# Building a Minibinder Against a STAS Domain, Swap by Swap

The surface in play here is a mostly helical face of a bacterial STAS domain-containing protein. It mixes greasy patches with a few charged side chains, and its edges offer exposed backbone for hydrogen bonds. The binder is an 87-residue minibinder that covers this face with two of its helices, the third and the fourth.

Target sequence: MNIERKDIEGESIFIIMDELVSHNISYLSDELHRFAKNETGDAIIDLTYVRKIDSMSIAALIRFKNMLADNGRTMHLINPSETVLRVLELSGLEKFLLE

Starting binder sequence: MRERLEKLYERAKRHSGDPEKVLENYRLAMEEIEEAAEEEKENGEDEHVAEDLEALYDHMEKRVKQFKSGEIPISSAIHFIKLLLNN

Co-folded model of the target and the binder:
Amino acid sequence: MNIERKDIEGESIFIIMDELVSHNISYLSDELHRFAKNETGDAIIDLTYVRKIDSMSIAALIRFKNMLADNGRTMHLINPSETVLRVLELSGLEKFLLE
Amino acid sequence: MRERLEKLYERAKRHSGDPEKVLENYRLAMEEIEEAAEEEKENGEDEHVAEDLEALYDHMEKRVKQFKSGEIPISSAIHFIKLLLNN
Repeated sequence: MNIERKDIEGESIFIIMDELVSHNISYLSDELHRFAKNETGDAIIDLTYVRKIDSMSIAALIRFKNMLADNGRTMHLINPSETVLRVLELSGLEKFLLE
Repeated sequence: MRERLEKLYERAKRHSGDPEKVLENYRLAMEEIEEAAEEEKENGEDEHVAEDLEALYDHMEKRVKQFKSGEIPISSAIHFIKLLLNN
């Protein structure tokens, strides 16, 4: 899985260069875990290139958001495709993950 | 697990006008996730997967109150079960 990272004044932007599906998620989960544990900033997950998201990827994002929130830090998803946004809206996850 | 989740989704859809029956199937889906987390903890090589599944279970549990109060529409519980089929 390709993830590009940009750091801007207390925020880290993780640009996902692949689909968010189960065979890719362990790499993402490890990256996000290390960030939550070893750093102090907020996180933005950029979904510009993501066309699919599955339940394991959502589980990893939920866990990451909770890890950051336990330390007063935030996670936000940006630029969801219409397909990904619809999945989040229908499942009742839009408010939790996009805000 | 996939066959059981498919039956739960179809049953929840069939009873979409009955919130209590939808939630019954949603809670059974939560049990499937809990069992998957336990299996990953015991037999899996990647501890992050088990922890991710536990976070998913906890999130699903917190949503039960929101479904019961109407804060989140009950149709979202049906779609959440469908989402679990996309692994």

The binder's helix 3 runs over target residues D30, M56, A59, I62 and R63, and reaches L93 and F96. Its helix 4 covers target S55, I58, L90, S91 and L93. Each design below changes one or two binder residues in the running template, and replaces that template only if it comes out ahead. Read every binding outcome as a prediction from modelled structures; nothing here was measured.

1. The first design carries two swaps, H59F in helix 3 and L83Y in helix 4, and it falls far behind the template in the prediction. Binder H59 lies against target I62, L93 and F96, and F59 keeps all three. L83 sits on target S55 and I58; Y83 keeps both, adds D54 and V87, and hydrogen-bonds to the backbone of I53 and D54. The contacts therefore don't explain the large drop, and the pair can't be split. The template stays.

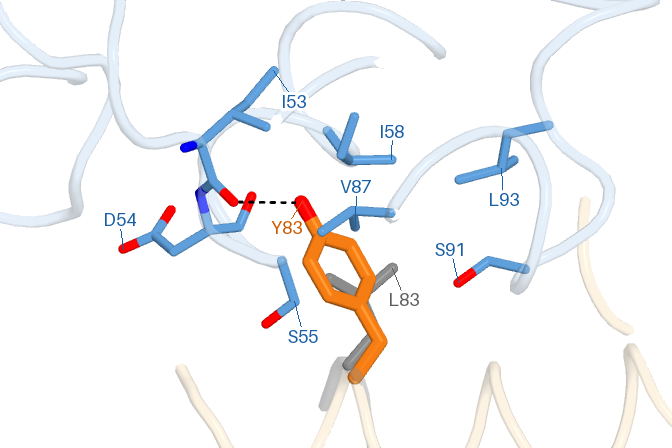
Close-up of binder swap L83Y, with the old side chain in gray, the new one in orange and target residues including D54, S55, I58 and V87 in blue. Dashes in these pictures mark polar contacts in a single prediction; the description keeps to bonds found in a majority of the models.

2. L53F, a single swap in helix 3, underperforms the template in silico. Binder L53 rests on target M56, and so does F53. Binder R63 even gains a hydrogen bond to the backbone of target S91. Phenylalanine is bulkier than leucine, which may matter here, but the listed contacts show no clear cause. The starting design remains the template.

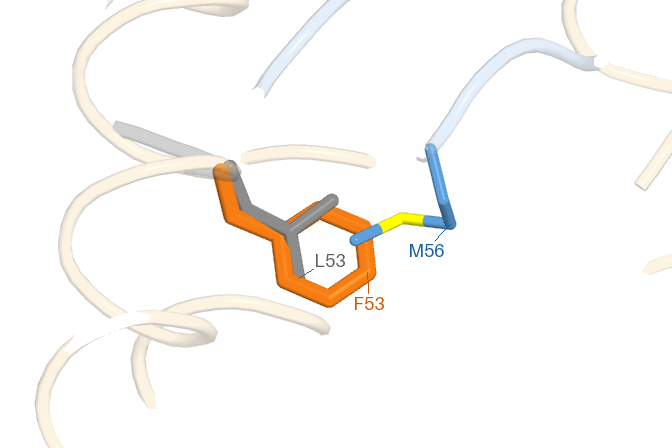
Close-up of binder swap L53F beside target M56.

3. Next come A55P in helix 3 and L83R in helix 4, and together they leave the design far behind in the prediction. In the template, A55 touches target R63, while L83 covers S55 and I58. The model gives no reliable placement for the variant, so its new contacts can't be read. One plausible factor is R83, which puts a long, charged side chain where a greasy one met I58. The template is unchanged.

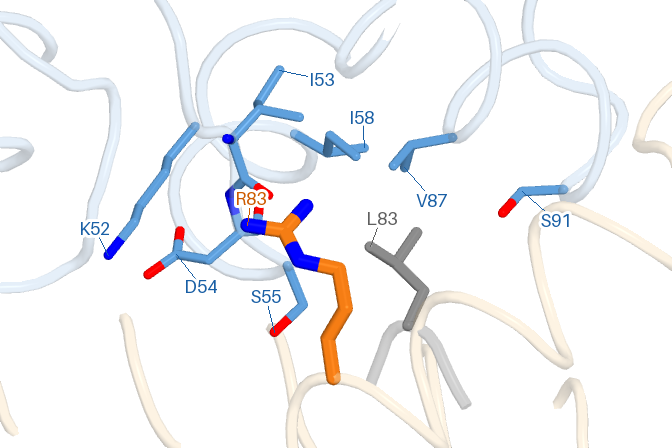
Close-up of binder swap L83R, laid onto the earlier design's pose, near target D54, S55, I58 and V87.

4. This design combines R63I in helix 3 with L84V in helix 4, and it underperforms by a wide margin in silico. Binder R63 hydrogen-bonds to the backbone of target G92; I63 has no polar group to do so and finds no steady partner. Position 84 only grazes target S55 before and after. Binder S76 also loses its hydrogen bond to the backbone of L90. The loss at position 63 is a likely contributor, though the swaps were not tested apart. The template holds.

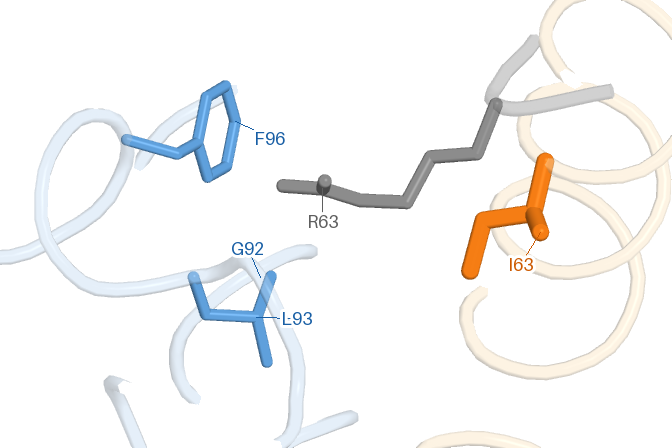
Close-up of binder swap R63I near target G92, L93 and F96.

5. With H48F in helix 3 and S76D in helix 4, the design comes out behind in the prediction. Binder H48 hydrogen-bonds to target D30 and touches H33; F48 leans on S29, H33 and R63 instead. S76 hydrogen-bonds to the backbone of target L90, while D76 makes only slight contact there. Giving up two side-chain hydrogen bonds at once may explain the result, but neither swap can be singled out. The template carries on.

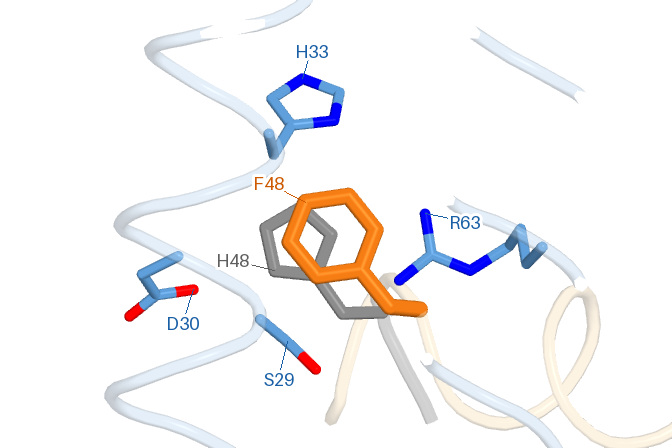
Close-up of binder swap H48F near target S29, D30, H33 and R63.

6. Two helix 4 swaps, F80V and L83F, give a design that trails the template badly in silico. Binder F80 covers target S91 and L93, and L83 covers S55 and I58. The variant has no trustworthy modelled placement, so what replaces those contacts is unknown. The swaps shrink one greasy side chain and enlarge its neighbour, which may upset the fit. The same template goes forward.

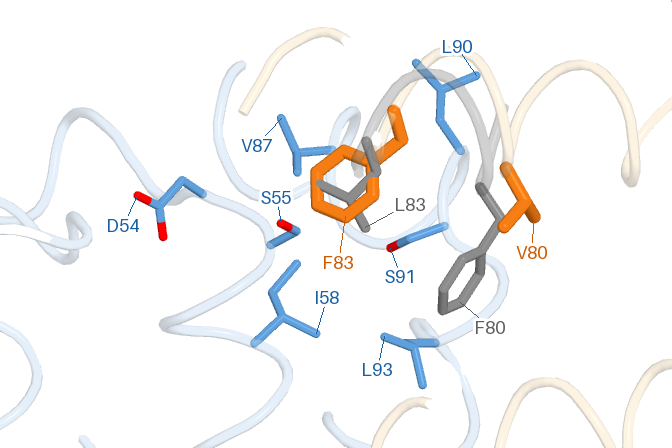
Close-up of binder swaps F80V and L83F near target S55, I58, L90, S91 and L93.

7. H48K and D52E, both in helix 3, produce a design that runs level with the template in the prediction. K48 keeps D30 and H33 of the target, and forms a salt bridge with D30. E52 keeps the hydrogen bond to target S29 and still touches A59, A60 and R63, though D52's salt bridge with R63 is no longer seen. Each swap keeps a charge that suits its surroundings, which may be why little changes. A tie doesn't displace the template.

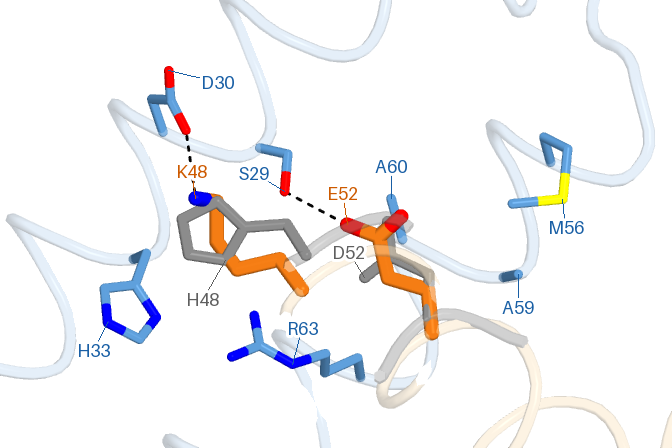
Close-up of binder swaps H48K and D52E near target S29, D30, H33, A59, A60 and R63.

8. H48F returns, now joined by A55L, also in helix 3, and the design roughly matches the template in silico. F48 gives up the hydrogen bond to target D30 but touches H33 and R63. L55 keeps A55's contact with target R63 and adds I62. Meanwhile, binder E51 loses its salt bridge with R63 and D52 its hydrogen bond to S29. The added greasy contact perhaps offsets these polar losses. The template stays in place.

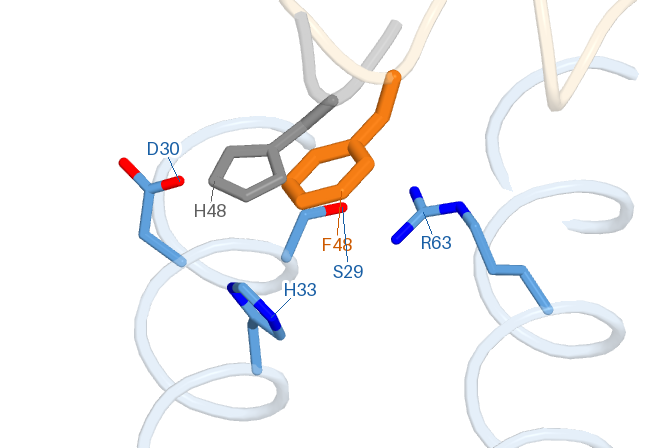
Close-up of binder swap H48F near target D30, H33 and R63.

9. H79E, a lone swap in helix 4, underperforms the template in silico. Binder H79 lies against target L90, but E79 has little contact with it. Binder S76 also loses its hydrogen bond to the backbone of L90. A negative charge is probably a poor partner for a greasy leucine. The template is kept.

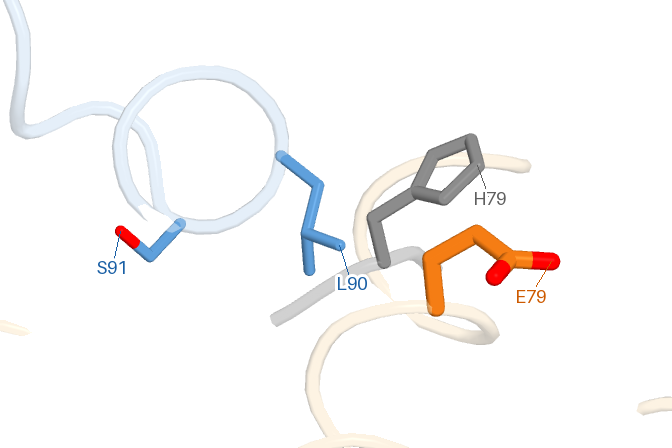
Close-up of binder swap H79E near target L90 and S91.

10. N86S, a lone swap near the end of helix 4, outperforms the template in silico. N86 meets target S55 backbone to backbone. S86 instead uses its side chain to hydrogen-bond to the backbone of S55, and it also touches D54. Binder R63 gains the backbone of target S91, while D52 loses its hydrogen bond to S29. The small, polar serine seems to suit this edge. This design becomes the template.

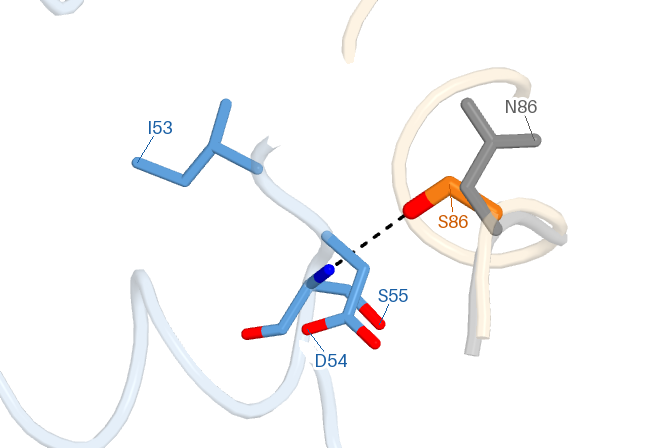
Close-up of binder swap N86S near target I53, D54 and S55.

11. L84I, a lone swap in helix 4, comes out behind the new template in the prediction. Position 84 scarcely meets target S55 with either side chain. The visible change is next door, where binder S86 loses both its contact with target D54 and its hydrogen bond to the backbone of S55. That loss may account for the drop. The N86S design remains the template.

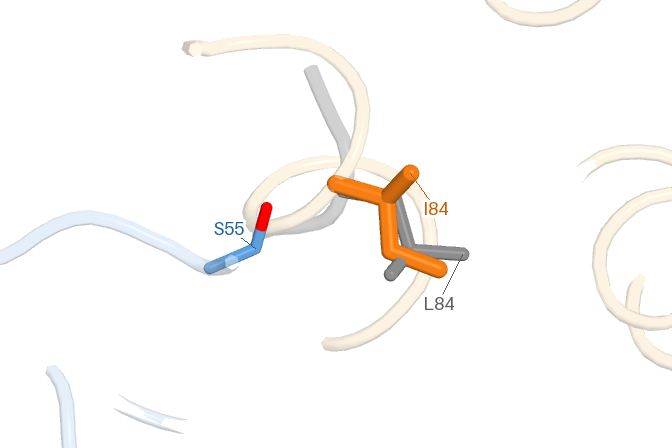
Close-up of binder swap L84I beside target S55.

12. A55S and L56G, neighbours in helix 3, leave the design far behind in the prediction. Binder A55 touches target R63, and L56 covers A59. The variant can't be placed reliably, so its contacts stay unknown. Glycine has no side chain with which to cover A59, a probable part of the problem, but A55S is untested alone. The template is unaltered.

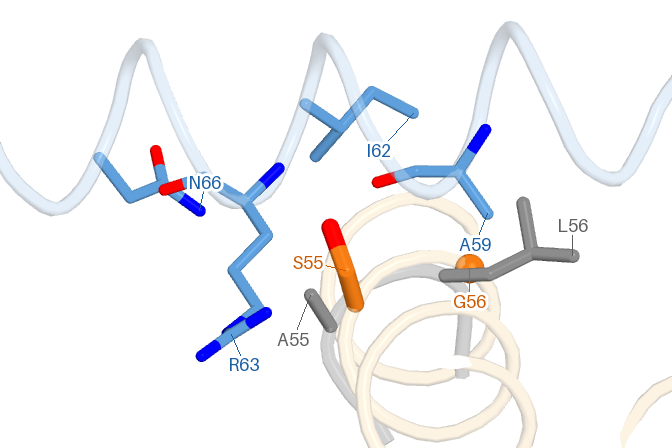
Close-up of binder swaps A55S and L56G, laid onto the earlier design's pose, near target A59, I62 and R63.

13. A55L appears again, this time with H59L, and the design underperforms heavily in silico. L55 still touches target R63, but L59 keeps only L93 and gives up I62 and F96. Binder H48 loses its hydrogen bond to D30, and E51 its salt bridge with R63. Leucine is smaller than histidine and lacks a ring, which may explain its shorter reach, though the swaps came together. The template endures.

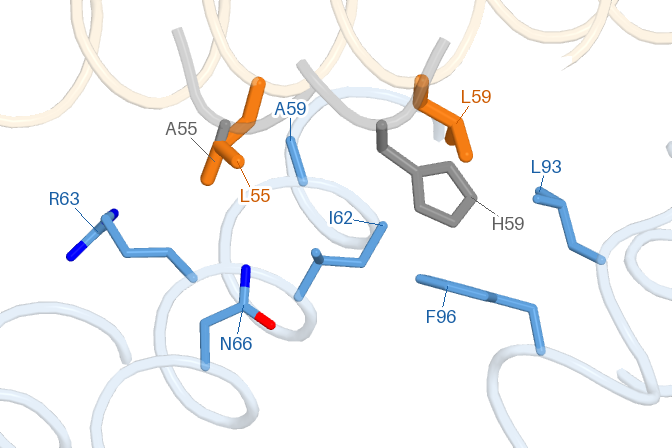
Close-up of binder swaps A55L and H59L near target I62, R63, L93 and F96.

14. L56P in helix 3 and S76F in helix 4 make a design that lands far behind the template in the prediction. L56 covers target A59, and S76 hydrogen-bonds to the backbone of L90. No dependable placement emerges for the variant. F76 has no polar side-chain group to replace the serine's hydrogen bond, a plausible share of the loss, but L56P can't be cleared. The template stands.

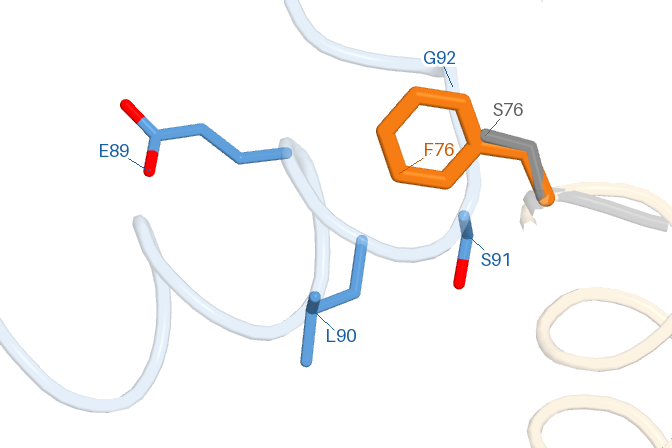
Close-up of binder swap S76F, laid onto the earlier design's pose, near target E89, L90, S91 and G92.

15. L53F comes back alongside L83Q, and this design too is far weaker than the template in silico. F53 again rests on target M56. Q83 keeps I58 and picks up V87, but loses S55. The backbone of binder L84 gains a hydrogen bond to S55, with no visible benefit. Polar glutamine is probably a poor match for greasy I58 and V87, though L53F shares the blame. The template is retained.

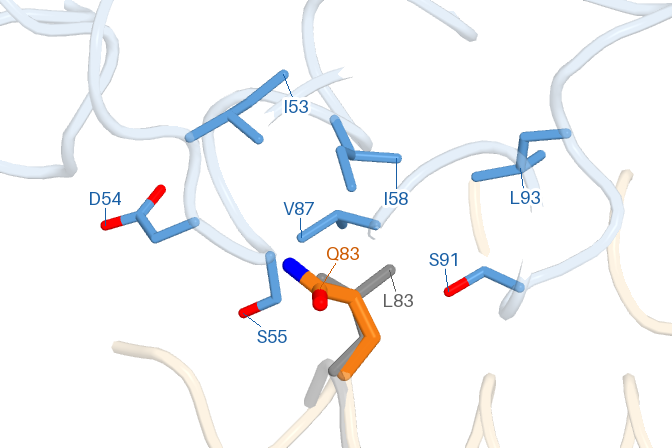
Close-up of binder swap L83Q near target S55, I58 and V87.

16. D52E and H59W, both in helix 3, give a design that comes out ahead in the prediction. W59 keeps target I62, L93 and F96 and adds G92. E52 touches A59, A60 and R63 and hydrogen-bonds to S29, which D52 in the template does not. Against that, binder R63 loses its hydrogen bonds to the backbone of S91 and G92. Tryptophan's large aromatic surface may well help, but the two swaps aren't separated. This design becomes the template.

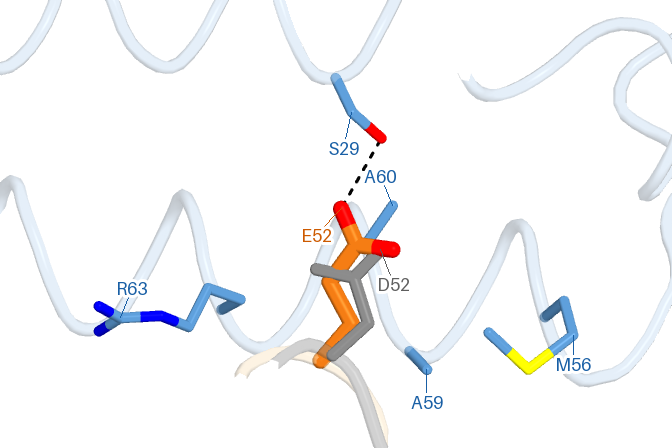
Close-up of binder swap D52E near target S29, A59, A60 and R63.

That last design is the overall best, and is predicted to be far better than the start. It differs by three swaps: D52E, H59W and N86S.

Final binder sequence: MRERLEKLYERAKRHSGDPEKVLENYRLAMEEIEEAAEEEKENGEDEHVAEELEALYDWMEKRVKQFKSGEIPISSAIHFIKLLLSN

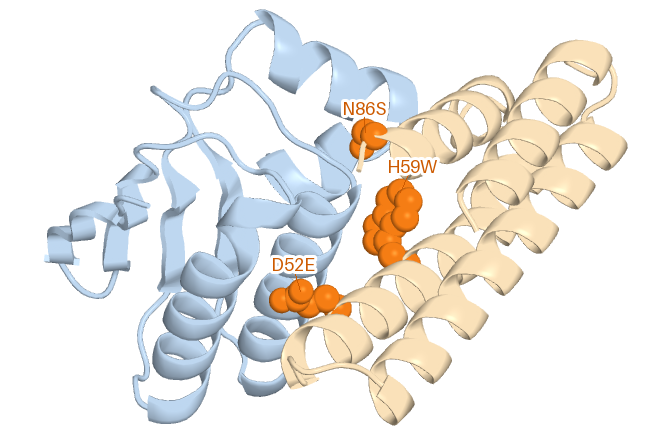
The whole final complex, with the target in pale blue, the binder in pale orange and the side chains that differ from the start as orange spheres.

What does this target want from a binder? The predictions favor a greasy core edged with well-placed polar groups. On helix 3, position 59 sits against target I62, L93 and F96, and a broad aromatic looks promising there; tryptophan came out ahead, though only alongside D52E. Acidic residues at 51 and 52 suit the positive charge of target R63. Position 48 is forgiving, since lysine and phenylalanine each matched the template in one pairing. Leucine is the safer choice at 53, where phenylalanine fell behind even alone, and at 56, where glycine and proline both sat in heavily losing pairs.

On helix 4, leucine at 83 is worth keeping over target S55 and I58: tyrosine, arginine, phenylalanine and glutamine all fell far behind, though always with a partner swap. Serine at 76 reaches the backbone of L90, and neither aspartate nor phenylalanine did well there, again in pairs. Avoid a negative charge at 79, beside L90, and leave leucine at 84 despite its slight contact. The clearest single lesson is at position 86, where a small polar serine, tested alone, is predicted to improve the grip on the target's S55 edge.